The target was a bacterial protein-tyrosine-phosphatase.

Target sequence: MNTKPIRLLFLCTGNSCRSIMAEAITNHYSNGRHLAFSAGSFPTGNIHPKAIETLTNHGIKPNAPRSKSWNEFKSESIDLVITVCDQAARESCPIFPGHPKKLHWSIPDPAKAEGSEMEINAAFEEVFNQLKQRIEKELLS

Starting minibinder sequence: SPSLEEQYEMIRRELYARYRDAQAIQAKGGELSEADRARIERANRDLHYLYEEMYDIKEAMQAQQ

Modelled complex:
Amino acid sequence: MNTKPIRLLFLCTGNSCRSIMAEAITNHYSNGRHLAFSAGSFPTGNIHPKAIETLTNHGIKPNAPRSKSWNEFKSESIDLVITVCDQAARESCPIFPGHPKKLHWSIPDPAKAEGSEMEINAAFEEVFNQLKQRIEKELLS
Amino acid sequence: SPSLEEQYEMIRRELYARYRDAQAIQAKGGELSEADRARIERANRDLHYLYEEMYDIKEAMQAQQ
């Protein structure tokens, strides 16, 4: 039986770290049951290299990842919207067709990490782990 | 010929350089010129290629282990 995947939209202000990782993690582990996208309210236009590096270290290859505006999804059929940073949850996001369900995950911003290269890498790894645990528990189970 | 580890580090350095250049343009704020938007688009295409290359090199490194 062919069923349409559950369409997920991860939102964060910049769409450069957390939402990019969440999109890639979900698509990698969903086994086709979910189709994840990501967007931002004020996209930076570029993906943080450590987000890609962290995914690569876990064997996850994002599919054509791009920092993009949530306005690109105004006409899209989305089943679930998940904000992954507190700022995006406070922002006035567009009305999406079908009135998708909404969730919020408060995930720390790894791009704000300071310290040695090792400490910054650890911050990205921690965010990856938090996202993966949330995705596994709340979406894939 | 550089080792896979050296190739990975070269790609990583290039990624950071391209990312920093794009961030500098974005940091101007406000309305970006047509030229600045074109530069960001080019940087995004370059970054996408480098992401693919980084993944391929890492995969090859893991296959040797």

All structures and effects on binding described here are computed estimates, presumably reasonable but never measured.

The first step changed binder asparagine 44 to serine and tyrosine 55 to threonine. Asn44 had hydrogen-bonded to the target's Asn46 and Gly45 backbone, while Tyr55 lay against its Thr56, Ile60 and Lys61. Predicted affinity after these replacements was essentially unchanged, and the starting design remained the current lead. Ser44 kept only the Asn46 bond and Thr55 only the Thr56 contact. New interactions, including a salt bridge from binder Asp56 to target Lys61, may have compensated.

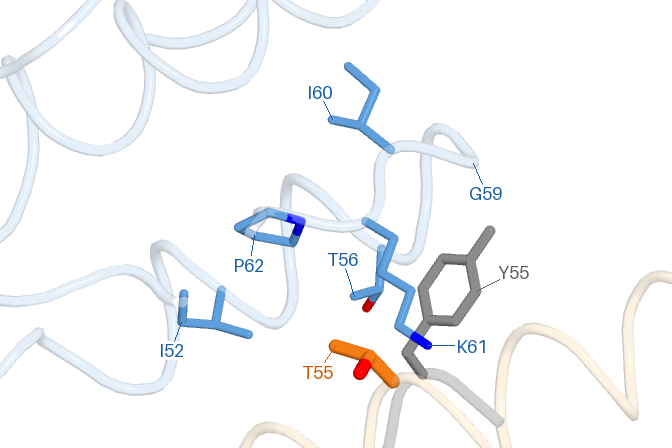
Tyrosine 55 (gray) to threonine (orange), with target residues including Thr56, Ile60 and Lys61 in blue. These views use one predicted model apiece and draw its polar contacts as dashes; only those that persist from model to model count as bonds in the text.

Next, binder glutamate 52, which formed a salt bridge with target Lys61, was changed to leucine. The variant was predicted to perform better than the current lead and took its place. Leu52 only grazed target Lys61 and Pro62, but binder Tyr51 and Tyr55 both settled against that proline. This packing may have outweighed the loss of the bridge and of hydrogen bonds to the target backbone.

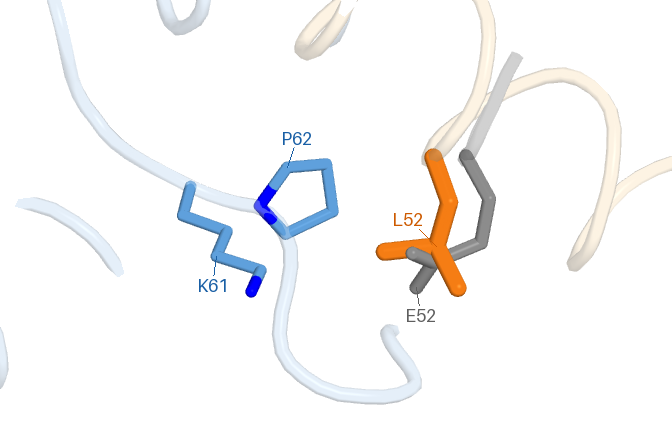
Glutamate 52 to leucine, beside target Lys61 and Pro62.

Binder tyrosine 16 to tryptophan was paired with glutamine 26 to leucine. Tyr16 had rested on target Pro49 and hydrogen-bonded to Lys50; Gln26 had brushed the target loop from Thr44 to Asn46. The variant's predicted affinity decreased, and it was set aside. Trp16 covered target Pro49 and Lys50 and bonded to Glu53, which lost its bond to binder Tyr8, while Leu26 made little contact. Either replacement could have been responsible.

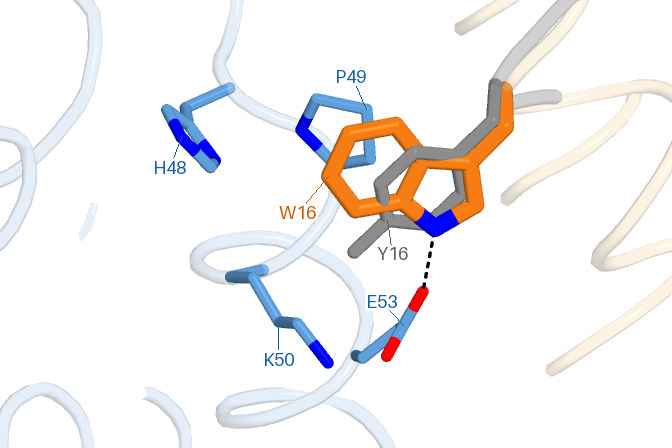
Tyrosine 16 to tryptophan, near target Pro49, Lys50 and Glu53.

The following step combined binder tyrosine 16 to tryptophan with leucine 15 to isoleucine. Both old residues had leaned on target Pro49. In the model, this variant outperformed the current lead, and both replacements were carried forward. Ile15 stayed on Pro49, Trp16 spread across target His48, Pro49 and Lys50, and binder Tyr51 regained a bond to the backbone of target Ile47. The broad indole ring plausibly suited this surface, although neither replacement was tested alone.

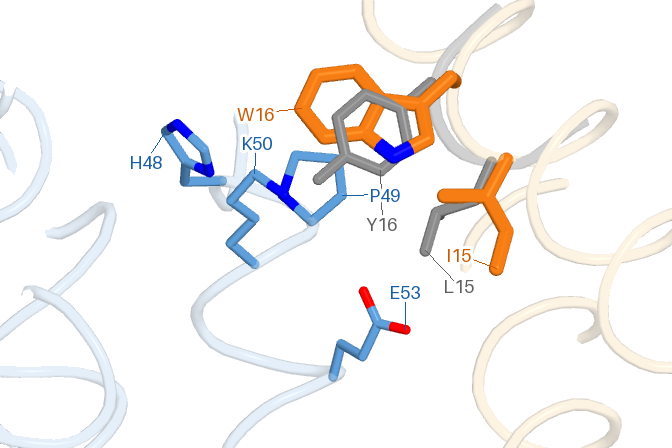
Tyrosine 16 to tryptophan and leucine 15 to isoleucine, around target His48, Pro49 and Lys50.

Binder leucine 52, still at the fringe of target Lys61 and Pro62, was then returned to glutamate. Against the target, the variant was predicted to be on par with the current lead, which kept its leucine. The Lys61 salt bridge returned while binder Tyr55 lost touch with Pro62, apparently an even trade. Leucine's earlier advantage thus seemed to depend on its surroundings.

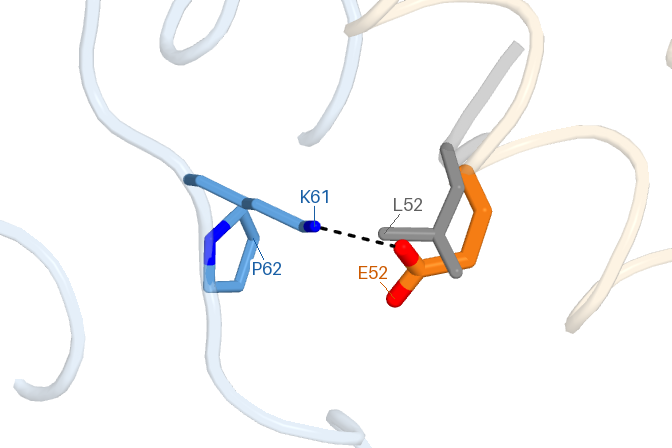
Leucine 52 to glutamate, beside target Lys61 and Pro62.

Binder glutamine 26, lightly touching target Thr44, Gly45 and Asn46, was changed to tyrosine. The variant's computed affinity decreased, and glutamine stayed. Tyr26 merely skimmed the same loop, suggesting that the ring added bulk without finding a surface to cover.

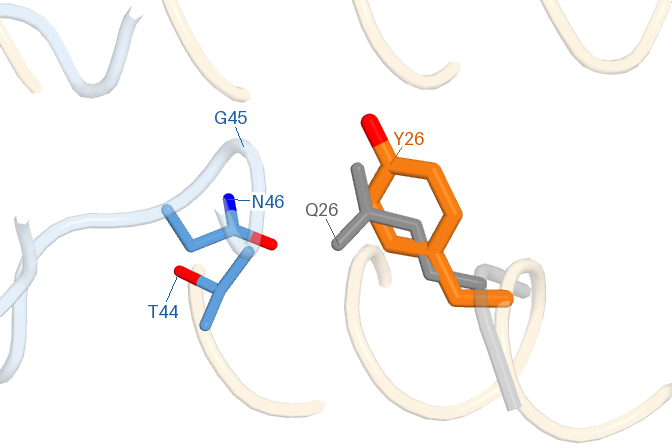
Glutamine 26 to tyrosine, near target Thr44, Gly45 and Asn46.

On the binder's second helix, tyrosine 51 to leucine accompanied lysine 58 to glycine. Tyr51 had bonded to the target's Ile47 backbone and contacted Pro49 and Ile52; Lys58 had lain along target Thr56 and bonded to Asn57. Predicted affinity after these replacements was sharply reduced, and neither was kept. The model could not place the binder reliably. Both the lost ring and glycine's tendency to destabilize helices were plausible causes.

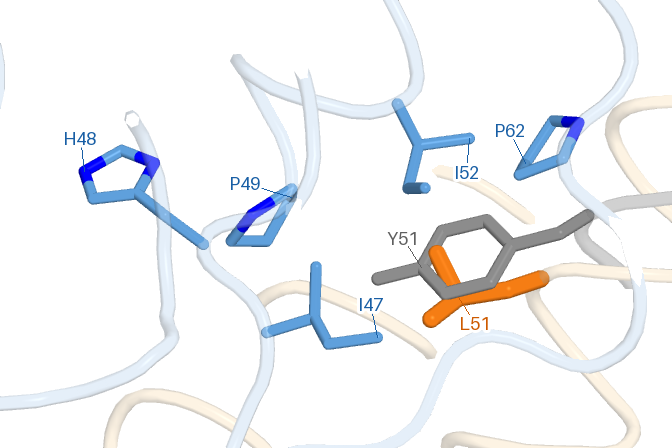
Tyrosine 51 to leucine, among target Ile47, Pro49 and Ile52.

Another step changed binder arginine 12 to asparagine and asparagine 44 to glutamine. Arg12 had formed salt bridges with target Glu53 and Glu117, close to the like charge of Lys50, and Asn44 had bonded to target Asn46. The variant's modelled performance about matched that of the current lead, which was retained. Asn12 had no lasting contact, but Gln44 reached both Asn46 and the target's Gly45 backbone, and binder Lys58 paired with Glu53. These gains may have offset the missing arginine.

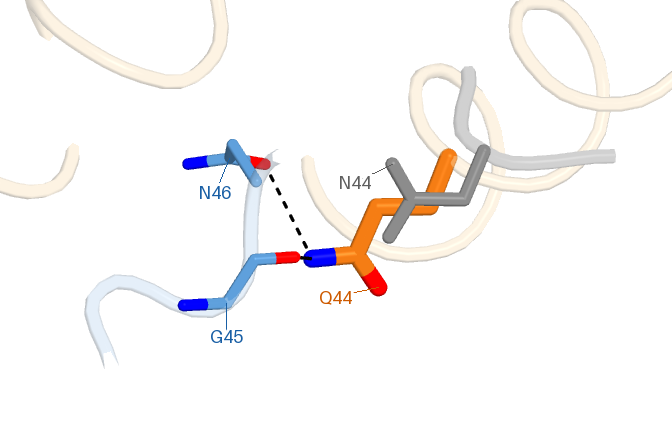
Asparagine 44 to glutamine, beside target Gly45 and Asn46.

Binder tryptophan 16 to valine came with tyrosine 55 to aspartate. Trp16 had covered target His48 through Lys50, and Tyr55 had spanned target Thr56 and Gly59 through Pro62. The variant's predicted affinity fell steeply, and it was discarded. No dependable arrangement of the complex emerged, possibly because both helices had given up a large packing surface at once.

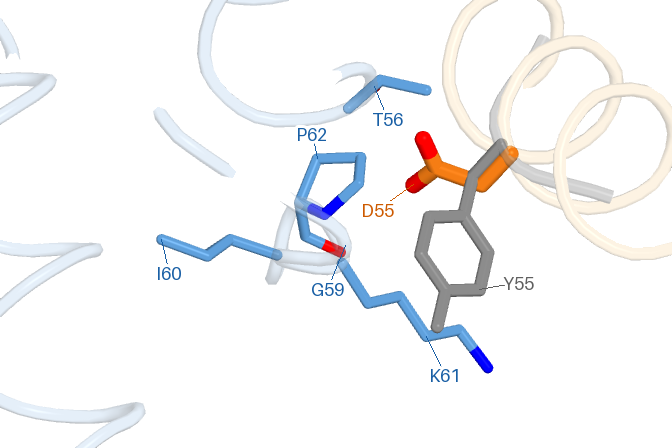
Tyrosine 55 to aspartate, superimposed on the earlier complex, near target Thr56 and Gly59 through Pro62.

Binder methionine 54 was then changed to leucine, and lysine 58 to phenylalanine. Met54 had touched target Glu53, while Lys58 engaged target Thr56 and Asn57. Predicted affinity after the replacements improved, making this the current lead. Leu54 and Phe58 both pressed against Thr56, with the ring also covering Asn57. Binder Tyr8 moved its hydrogen bond to Asn57, and binder Trp16 gained one to Glu53. Nonpolar packing around the threonine probably helped, though the credit could not be divided.

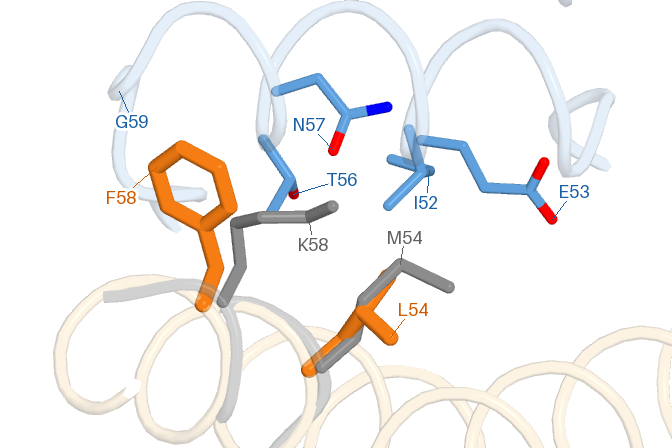
Lysine 58 to phenylalanine and methionine 54 to leucine, around target Glu53, Thr56 and Asn57.

On the binder's first helix, isoleucine 15 to tyrosine was joined with tyrosine 19 to valine. Ile15 had contacted target Pro49, and Tyr19 the whole stretch from Asn46 to Pro49. The variant was predicted to perform far worse than the current lead and was dropped. Its placement was uncertain. Valine presumably could not span the loop, and a ring at position 15 may have crowded it.

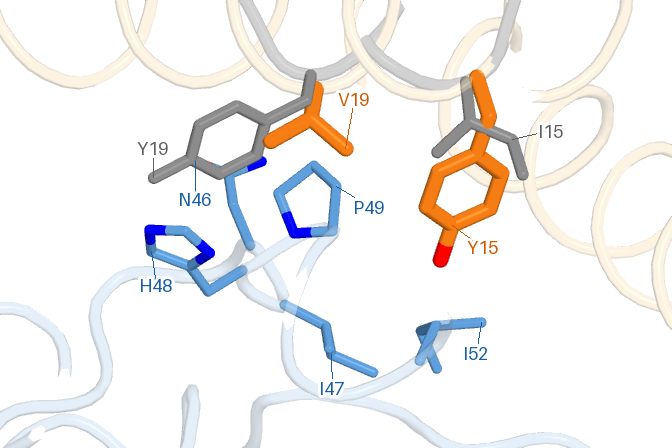
Tyrosine 19 to valine and isoleucine 15 to tyrosine, superimposed on the earlier complex, near target Asn46 through Pro49.

Binder glutamine 26 to tyrosine was tried again, with Gln26 now hydrogen-bonded to the backbone of target Thr44. The variant's expected affinity decreased greatly, so the current lead stood. Tyr26 scarcely reached target Thr44 and Asn46, and binder Tyr51 and Leu54 lost their respective contacts with target Pro62 and Thr56. The rigid ring apparently could not stand in for a flexible amide.

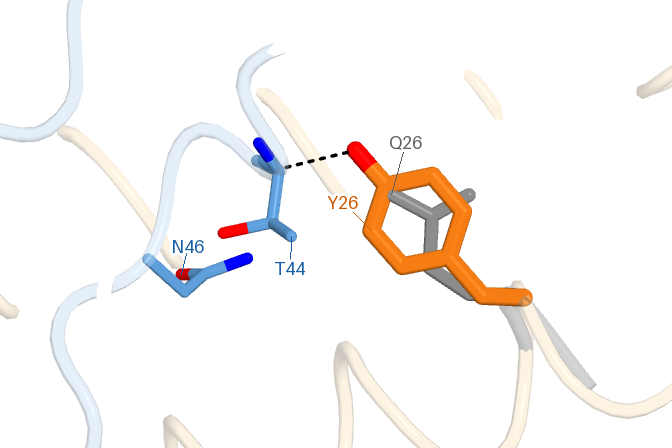
Glutamine 26 to tyrosine near target Thr44 and Asn46, with the old binder superimposed on the new complex.

The next step changed binder tyrosine 19 to lysine and glutamine 26 to histidine, at positions that had covered target Asn46 through Pro49 and bonded to Thr44, respectively. Computed affinity afterward was much reduced, and the pair was rejected. With no trustworthy model of the contacts, the cause remained open, but lysine seemed a poor substitute for a flat ring.

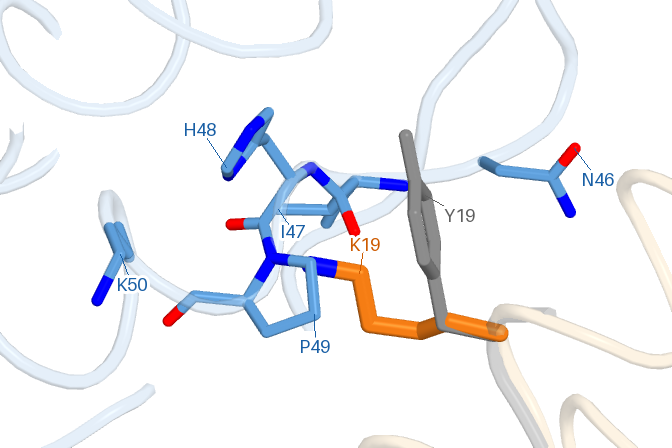
Tyrosine 19 to lysine, superimposed on the earlier complex, near target Asn46 through Lys50.

Binder alanine 22 to glutamate was combined with glutamine 26 to leucine. Ala22 had just reached target Asn46, and Gln26 had held the Thr44 backbone. In the prediction, the variant fared far worse than the current lead and was not adopted. Glu22 bonded to Asn46, but Leu26 found no stable partner, the binder shifted, and its Arg12 lost the bridge to target Glu117. The new bond seemingly could not repay that disruption.

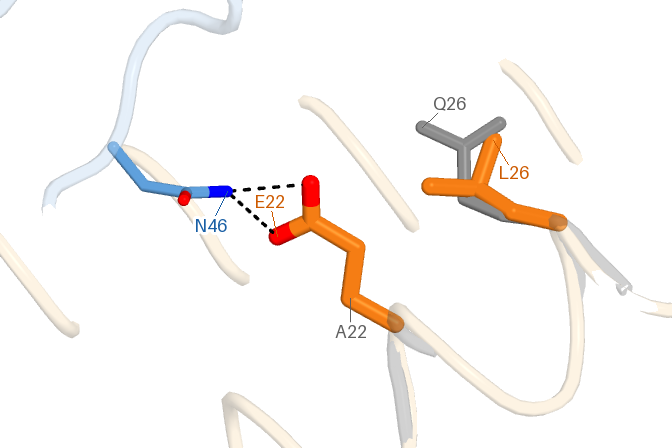
Glutamine 26 to leucine and alanine 22 to glutamate near target Asn46, with the old binder superimposed on the new complex.

Binder tyrosine 55, lying along target Gly59 through Pro62, was changed to phenylalanine. The variant's predicted affinity was maintained, and the current lead kept tyrosine. Phe55 covered the same loop and also reached target Thr56, suggesting that the hydroxyl contributed little.

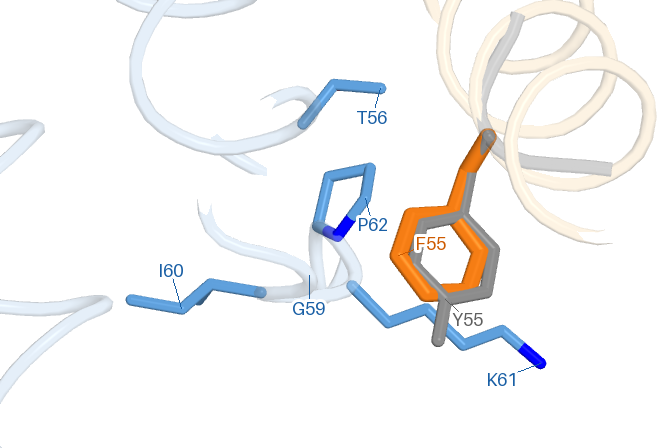
Tyrosine 55 to phenylalanine, beside target Thr56 and Gly59 through Pro62.

Glutamine 26 to leucine was then paired with histidine 48 to tyrosine, both in the binder. The glutamine had bonded to target Thr44, and the histidine had rested on target Ala64. Modelled affinity after these replacements was reduced, and neither was retained. Leu26 met target Gly45, and Tyr48 extended over Ala64 and Pro65, but the added packing may not have made up for the lost backbone bond.

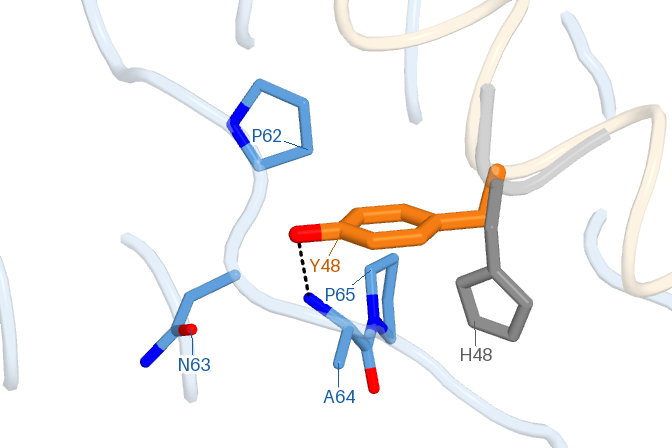
Binder histidine 48 to tyrosine, near target Pro62 through Pro65.

Binder glutamine 26 to leucine also came with tyrosine 51 to tryptophan. Gln26 had held target Thr44, while Tyr51 sat among target Ile52, Pro62 and Pro65. Against the target, this variant was predicted to perform worse than the current lead, which stayed. Trp51 kept those contacts and added target Ile47, whereas Leu26 hardly met the target. The missing amide was again a likely cause, leaving tryptophan's own effect unresolved.

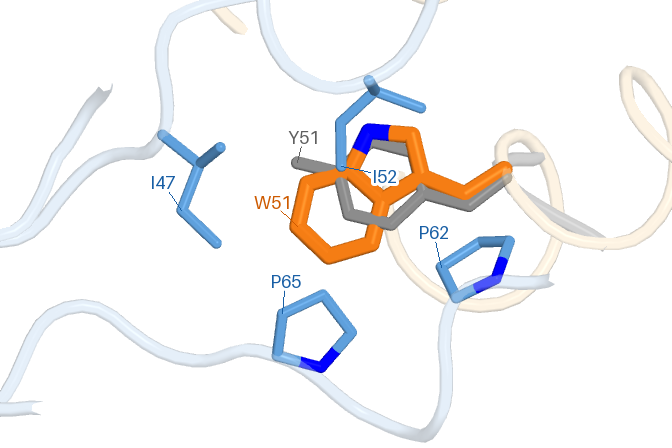
Tyrosine 51 to tryptophan, among target Ile47, Ile52, Pro62 and Pro65.

Binder arginine 12, salt-bridged to target Glu53 and Glu117, was changed to glutamine. The variant's predicted affinity decreased sharply, and arginine was kept. Gln12 made only glancing contact with Glu53. The lost charge pairing probably mattered; when asparagine had been tolerated here, the binder also carried Gln44 and still had Lys58 to pair with Glu53.

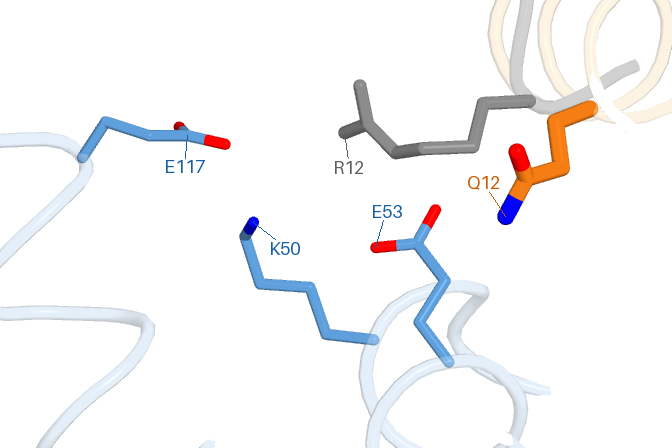
Arginine 12 to glutamine, near target Lys50, Glu53 and Glu117.

The best design overall carried leucine 15 to isoleucine, tyrosine 16 to tryptophan, glutamate 52 to leucine, methionine 54 to leucine and lysine 58 to phenylalanine. It was predicted to bind far better than the starting design, with a confidently modelled interface.

Final sequence: SPSLEEQYEMIRREIWARYRDAQAIQAKGGELSEADRARIERANRDLHYLYLELYDIFEAMQAQQ

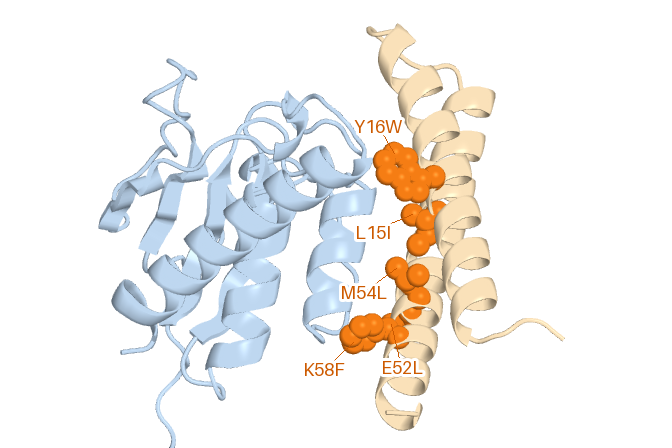
The final complex, with the target pale blue, the binder pale orange and the side chains changed from the start as orange spheres.

The predictions favored a binder that laid aromatic and aliphatic side chains over the target's prolines and the neighboring helix. Binder Ile15, Trp16 and Tyr19 gathered around target Pro49, binder Tyr51 and Tyr55 around target Pro62, and binder Leu54 and Phe58 around target Thr56. Phenylalanine served about as well at position 55, and position 52 came to accept either leucine or glutamate. The favored polar anchors were binder Arg12, facing target Glu53 and Glu117, and binder Gln26, at the backbone of target Thr44.

The predictions disfavored removing the arginine's charge without compensation, and every combination that traded the ring at binder position 16, 19 or 51 for a nonaromatic side chain. They also disfavored every variant lacking Gln26, even those that gained packing elsewhere.